The target is a helix-turn-helix DNA binding domain protein.

Target sequence: MTDLKVLDGAIAELAGVFGDGMTADHVGAKFTCSEADTIARLLVLAGHKDDAVNWLIGHAQGDEAEDSHFTYDEADPDDEGRILTEAELVEYVEGLAL

Starting antibody Fv, with each chain numbered sequentially: VH: QVQLVQSGAEVKKPGASVKVSCKAFGYTFTRHSIHWVRQAPGQGLEWVGWIRPRIGKTNYAQKFQGRVTMTRDTSISTAYMELSRLRSDDTAVYYCARSHHDPPMLDIWGQGTMVTVSS VL: DIQMTQSPSSVSASVGDRVTIACRASESIQEFLNWYQQRPGKAPQLLIYAASILQSGVPSRFSGSGSGTDFTLTINSLQPEDFATYYCQQSFRHDSTFGGGTKLEIK

A model of the two together, with the target as the first chain:
Amino acid sequence: MTDLKVLDGAIAELAGVFGDGMTADHVGAKFTCSEADTIARLLVLAGHKDDAVNWLIGHAQGDEAEDSHFTYDEADPDDEGRILTEAELVEYVEGLAL
Amino acid sequence: QVQLVQSGAEVKKPGASVKVSCKAFGYTFTRHSIHWVRQAPGQGLEWVGWIRPRIGKTNYAQKFQGRVTMTRDTSISTAYMELSRLRSDDTAVYYCARSHHDPPMLDIWGQGTMVTVSS
Amino acid sequence: DIQMTQSPSSVSASVGDRVTIACRASESIQEFLNWYQQRPGKAPQLLIYAASILQSGVPSRFSGSGSGTDFTLTINSLQPEDFATYYCQQSFRHDSTFGGGTKLEIK
Repeated sequence: MTDLKVLDGAIAELAGVFGDGMTADHVGAKFTCSEADTIARLLVLAGHKDDAVNWLIGHAQGDEAEDSHFTYDEADPDDEGRILTEAELVEYVEGLAL
Repeated sequence: QVQLVQSGAEVKKPGASVKVSCKAFGYTFTRHSIHWVRQAPGQGLEWVGWIRPRIGKTNYAQKFQGRVTMTRDTSISTAYMELSRLRSDDTAVYYCARSHHDPPMLDIWGQGTMVTVSS
Repeated sequence: DIQMTQSPSSVSASVGDRVTIACRASESIQEFLNWYQQRPGKAPQLLIYAASILQSGVPSRFSGSGSGTDFTLTINSLQPEDFATYYCQQSFRHDSTFGGGTKLEIK
């Protein structure tokens, strides 16, 4: 049986690892959007929303138009699009908790 | 009309290479990955890999690593798959398919290219 | 690698029947499961994505359900044109994988 305090501490340590900006920037893009969101969802459910956002900021650097953390104007075929802003990712992460 | 049109059937000898083309119509080519999937006669679907056309990033199934090369020419909206050192068990129909995001799925498929490897 | 296991490998049914096809993943893929229909001699066609969402133009007699590891495709009121092979596919990982297929034969 896992002590909930020990589990919470372990999740906080994961939050520090994945929520570190240098870590997220270096490894985040190697994850699929689905994998990255799985990590972010755990972090936000455990009360580590800022770390979840930092993680997705780094992951999204590798996203393109077909990916979840990217936006473009579908009506404009010349719009190359962009990754989501931090404010948009905050809203995105809140949606993962629902 | 969104479609993918593939090059014609190929007959090759063991040890040769084959290059199959996949031309995209009706959508912004650089916005979608192209996946390659093959099917041996009477068998199921086997994922070969994908290419992201904008920057040319690729991901290959481990089984094909070292023998497959996926490329593209964005000026003509065309993806290519080259398979080298062909063996008789590479005989299959090779499909290209467009990936659509969120969530990922293969929503448009080419007509398929039969590649026959026989001595 | 995430292994995708389909069952049954083949099924015979009559027009009007309800048919259910199962797909099991070796680990959780959440809802990132797609279903494809392949008629003889034709390319596969997307039928369902995200486990349960019908692709545009797909008849409402098709439905999908499941999440995690266990998924089903259901065809209500089977039609003669539904004679085909059905494949599931996980799209959770970069290295996508397909199930072995289920061949649906109309009696």

All structures and outcomes here are computed predictions, and none has been measured in a laboratory.

## Step 1: heavy R54H

Heavy R54, in CDR-H2, lies against target E64 and forms a salt bridge with it. Histidine here comes out behind in the prediction, so the starting design remains the reference, the best design so far. The variant cannot be placed reliably, but histidine, shorter and mostly neutral, is probably a poorer partner for the carboxylate.

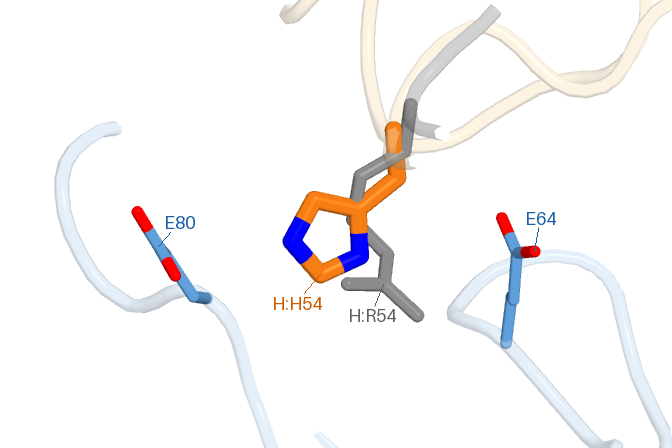
Heavy R54H beside target E64 and E80, with the old side chain gray, the new one orange and target residues blue. These views use one predicted model apiece and draw its polar contacts as dashes; only those that persist from model to model count as bonds in the text.

## Step 2: heavy R52Y, light F92H

Heavy R52, in CDR-H2, touches target E64 and forms salt bridges with E66 and D67. Light F92, in CDR-L3, rests on target S34 and E35 while its backbone hydrogen-bonds to T32. The prediction puts this pair of substitutions far behind, with no dependable structure. Lost charge pairing, altered packing or both could be responsible.

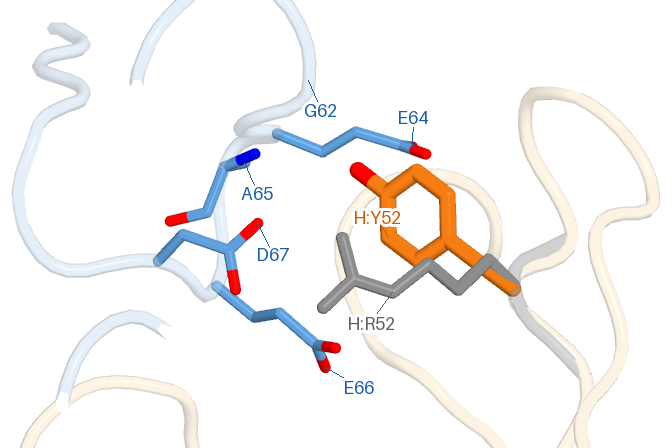
Heavy R52Y, overlaid on the reference pose, with target G62, E64, A65, E66 and D67.

## Step 3: heavy R52A, light F32W

Alanine replaces the salt-bridging heavy R52, and tryptophan replaces light F32, which meets target S34 from CDR-L1. This variant also falls far behind, and its placement is uncertain. Removing a positive charge beside the target's acidic loop is a likely cause, though the bulkier light-chain ring may contribute.

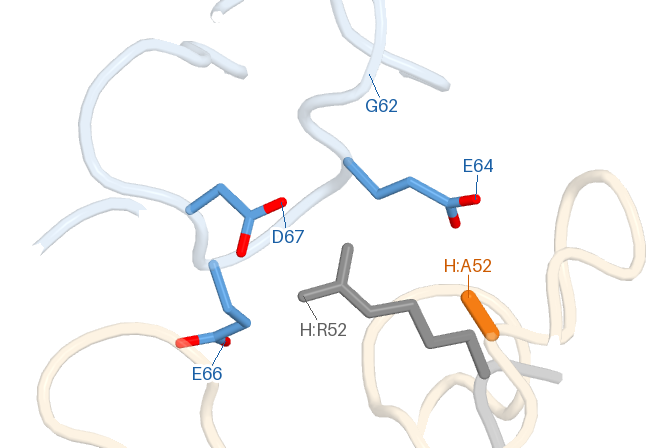
Heavy R52A with target G62, E64, E66 and D67.

## Step 4: heavy T28M, heavy H32T

In CDR-H1, heavy T28 only grazes target P77, and heavy H32 only grazes target E66. Substituting both leaves the design behind in the prediction, without a trustworthy pose. Such marginal contacts do not explain the loss.

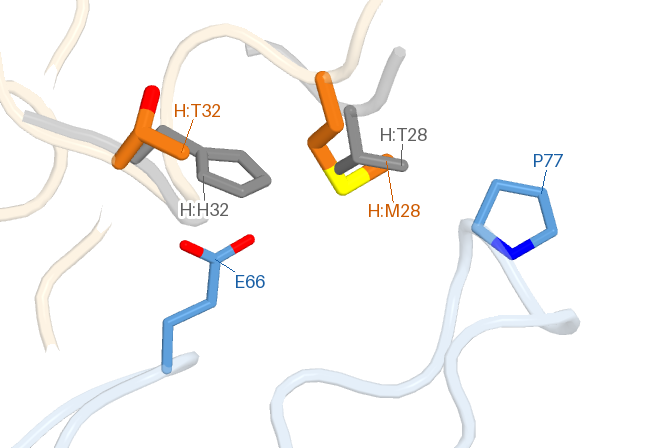
Heavy T28M and H32T with target E66 and P77.

## Step 5: heavy D102E, light F32D

Heavy D102, in CDR-H3, scarcely reaches target E66 and S68, while light F32 leans on target S34. With glutamate and aspartate in their respective places, the design comes out ahead and becomes the reference.

Heavy E102 now packs against target C33 and S68, despite the nearby negative charge of D67, and light D32 hydrogen-bonds to target S34. Longer reach and a polar partner for the serine are both plausible benefits, but their effects cannot be separated.

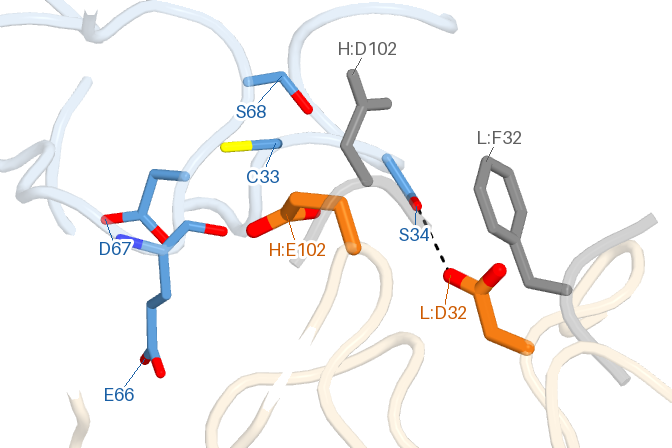
Heavy D102E and light F32D with target C33, S34, E66, D67 and S68.

## Step 6: heavy T28Q, light F92S

Glutamine replaces heavy T28 at the edge of target P77, and serine replaces the light F92 ring over target S34 and E35. The result trails the reference by a wide margin and has no reliable pose. Losing the ring seems the likelier cause, since the threonine makes so little contact.

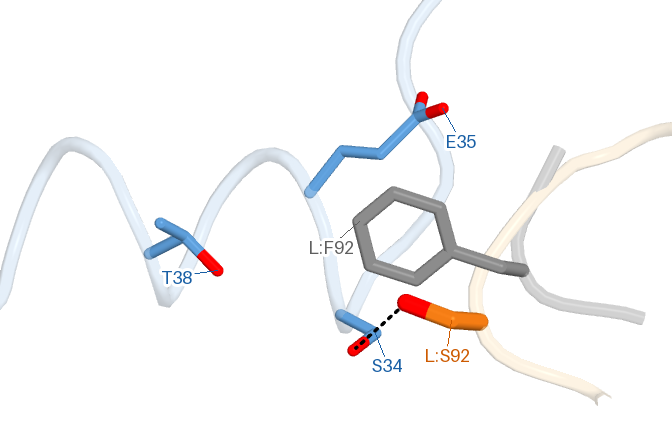
Light F92S with target S34, E35 and T38.

## Step 7: heavy R31M, light F92Y

Heavy R31, in CDR-H1, lies against target A65 and Y72 and hydrogen-bonds to the backbone of D76 and D79. It becomes methionine, while light F92, over target S34 and E35, gains a hydroxyl. Together they come out far behind in the prediction. The new geometry is unresolved, but methionine cannot donate arginine's hydrogen bonds, and the hydroxyl may fit poorly.

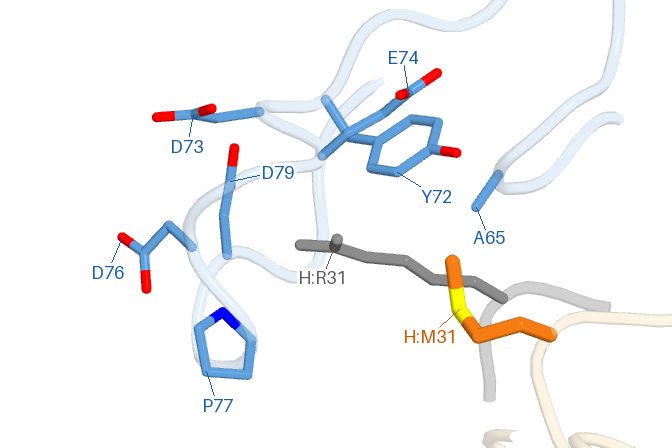
Heavy R31M with target residues including A65, Y72, D76 and D79.

## Step 8: heavy S99N

Heavy S99, in CDR-H3, makes only glancing contact with target E66. Asparagine moves the design ahead in the prediction and is carried forward. Heavy N99 hydrogen-bonds to target E66, and heavy R52 gains a salt bridge to target E64. The amide probably spans a gap that serine is too short to cross.

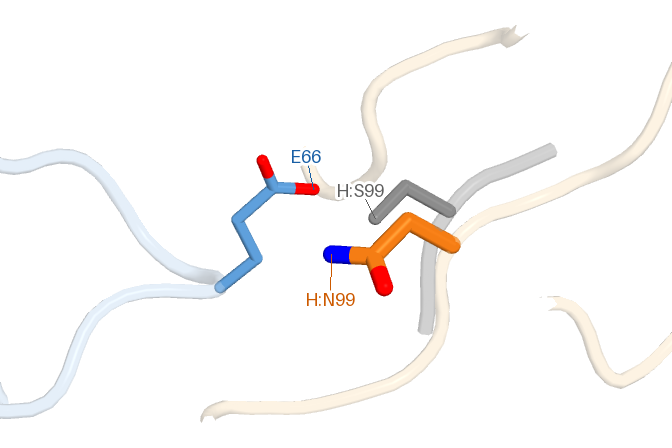
Heavy S99N with target E66.

## Step 9: heavy H100K, heavy M105A, light H94Y

Heavy H100 and M105, in CDR-H3, have no consistent contact with the target, whereas light H94, in CDR-L3, touches target F31 and T32. The triple substitution comes out ahead and gives the new reference.

Light Y94 extends its packing to target K30. Heavy K100 brushes target E66, heavy A105 stays out of steady contact, and heavy H101 picks up a hydrogen bond to the target A65 backbone. The larger ring or the added positive charge may help, though neither is tested alone.

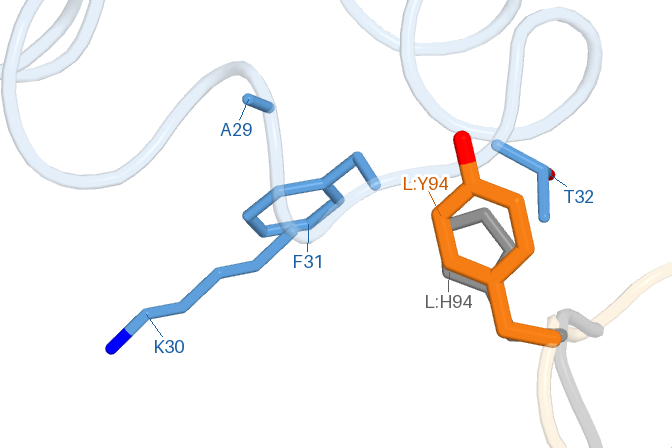
Light H94Y with target A29, K30, F31 and T32.

## Step 10: heavy I55P, heavy E102R, light R93H

Heavy I55 skims target E64. Heavy E102 contacts target C33, D67 and S68 and shares a backbone hydrogen bond with E66, while light R93 forms a salt bridge with target E35. Changing all three drops the design far behind.

Heavy R102 hydrogen-bonds to the backbone of target D67 and F70, and light H93 makes only a hydrogen bond to target E35. Heavy R54 loses target E64 and shifts to E80, and heavy H101 loses its bond to target A65. The lost salt bridges probably outweigh the new contacts, with proline perhaps reshaping CDR-H2.

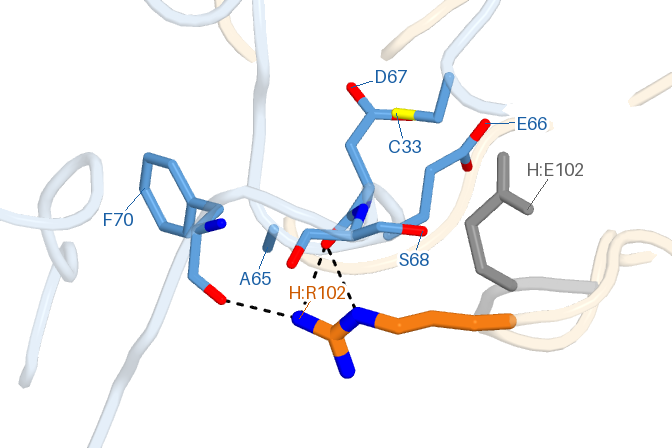
Heavy E102R with target C33, A65, E66, D67, S68 and F70.

## Step 11: heavy R31Y, heavy E102I, light R93L

Uncharged side chains replace heavy R31, bonded to the backbone of target D76 and D79, heavy E102, against target C33, D67 and S68, and light R93, paired with target E35. The prediction leaves this variant far behind and settles on no clear arrangement. Greasier residues are presumably poor replacements on so polar a surface.

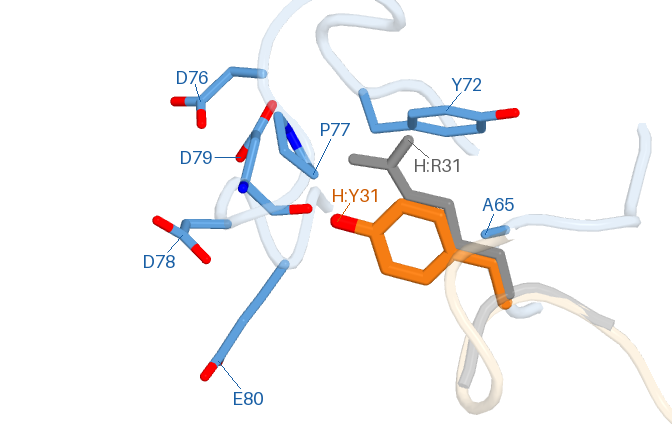
Heavy R31Y, overlaid on the reference pose, with target residues including A65, Y72, D76 and D79.

## Step 12: light Y94N

Light Y94 spreads across target K30, F31 and T32. Asparagine at this position comes out behind. It keeps contact with target T32 and hydrogen-bonds to the K30 backbone, but loses F31, and heavy N99 no longer packs against target E66. The new bond apparently does not repay the loss of a larger side chain.

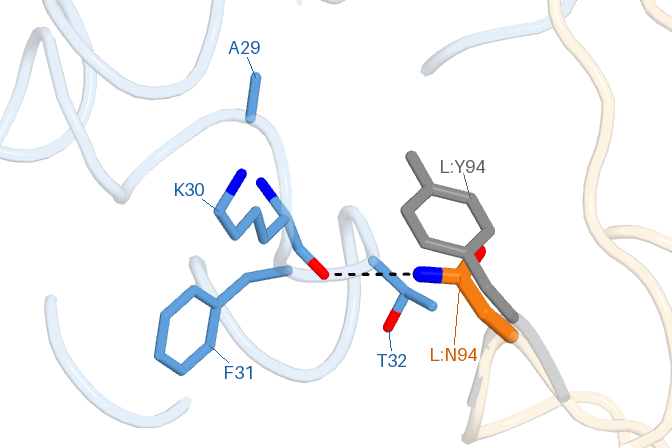
Light Y94N with target A29, K30, F31 and T32.

## Step 13: light Q30V, light F92D

Light Q30, in CDR-L1, hydrogen-bonds to target T38, and light F92 covers target S34 and E35 on the same helical stretch. Valine and aspartate send the design far behind, with its pose in doubt. Valine has no side-chain group for that bond, and aspartate would be expected to repel target E35.

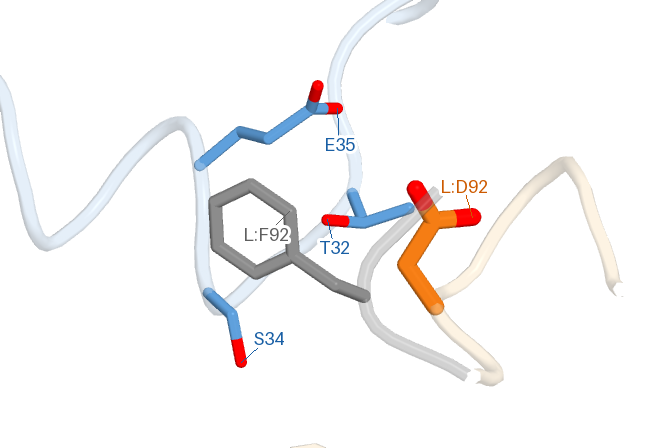
Light F92D, overlaid on the reference pose, with target T32, S34 and E35.

## Step 14: heavy R52S, heavy H101R, light D32Y

Heavy R52 pairs with target E66 and D67, heavy H101 touches target E66 and bonds to the A65 backbone, and light D32 bonds to target S34. In the prediction, the three substitutions come out far behind.

Heavy S52 hydrogen-bonds to target E64, heavy R101 bonds to the target F70 backbone, and light Y32 rests on target S34. The missing salt bridges at heavy 52 are a likely cost, which the new arginine does not appear to offset.

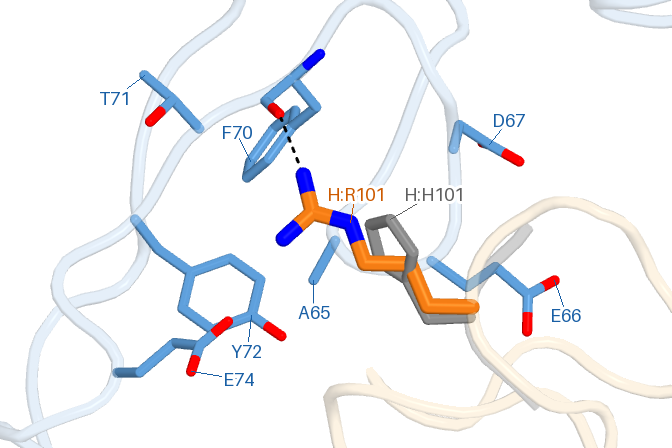
Heavy H101R with target residues including A65, E66, D67 and F70.

## Step 15: heavy R52K, heavy H101K, light Y94R

Lysines replace heavy R52 and H101 along target E64 to D67, and arginine replaces light Y94 over target K30 to T32. The variant comes out about level, and the reference stays.

Heavy K52 keeps the salt bridge to target D67, loses the one to E66 and bonds to the G62 backbone. Heavy K101 still touches target E66, and light R94 packs against target K30. Retaining the charge at heavy 52 may explain the tolerance, although gains and losses could also cancel.

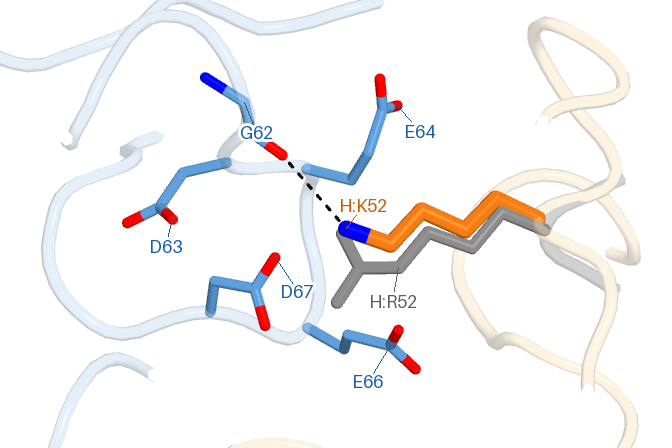
Heavy R52K with target G62, D63, E64, E66 and D67.

## Step 16: light D32Y, light F92L

Light D32 hydrogen-bonds to target S34, and light F92 lies over that serine and target E35. Their replacement puts the design far behind in the prediction. Light Y32 trades the hydrogen bond for simple contact, while light L92 keeps the backbone bond to target T32 but loses the ring's packing. Either change could loosen the modelled fit against the helix.

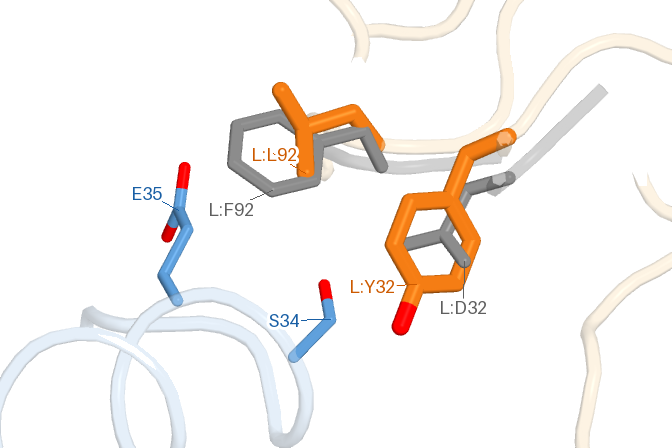
Light F92L and D32Y with target S34 and E35.

## What the predictions favor

The best design overall is the reference from step 9, far ahead of the start and with a confidently predicted interface. It carries heavy S99N, H100K, D102E and M105A, and light F32D and H94Y.

Final sequence: VH: QVQLVQSGAEVKKPGASVKVSCKAFGYTFTRHSIHWVRQAPGQGLEWVGWIRPRIGKTNYAQKFQGRVTMTRDTSISTAYMELSRLRSDDTAVYYCARNKHEPPALDIWGQGTMVTVSS VL: DIQMTQSPSSVSASVGDRVTIACRASESIQEDLNWYQQRPGKAPQLLIYAASILQSGVPSRFSGSGSGTDFTLTINSLQPEDFATYYCQQSFRYDSTFGGGTKLEIK

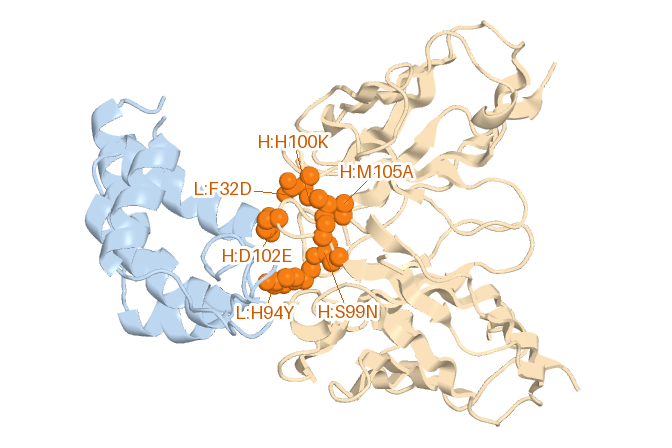
The whole final complex, with the target pale blue, the binder pale orange and side chains that differ from the start as orange spheres.

Along the target's acidic loop, the predictions favor positive charges and hydrogen-bond donors from the heavy chain. These are arginine at 54 for target E64, arginine or possibly lysine at 52 for target D67, and serine at 33 and asparagine at 99 for target E66. Heavy R31 and H101 bond to the target backbone. Charge alone is not a sufficient guide, since heavy E102 fits beside target D67.

From the light chain, they favor polar Q30 and D32 facing target T38 and S34, phenylalanine at 92 against the helix, arginine at 93 for target E35, and a large side chain such as tyrosine at 94.

The clearest substitutions to avoid are heavy R54H and light Y94N, each tested alone. Every variant that removes the charge at heavy 31, heavy 52 or light 93, or replaces light F92, comes out far behind in the prediction, though always alongside other substitutions.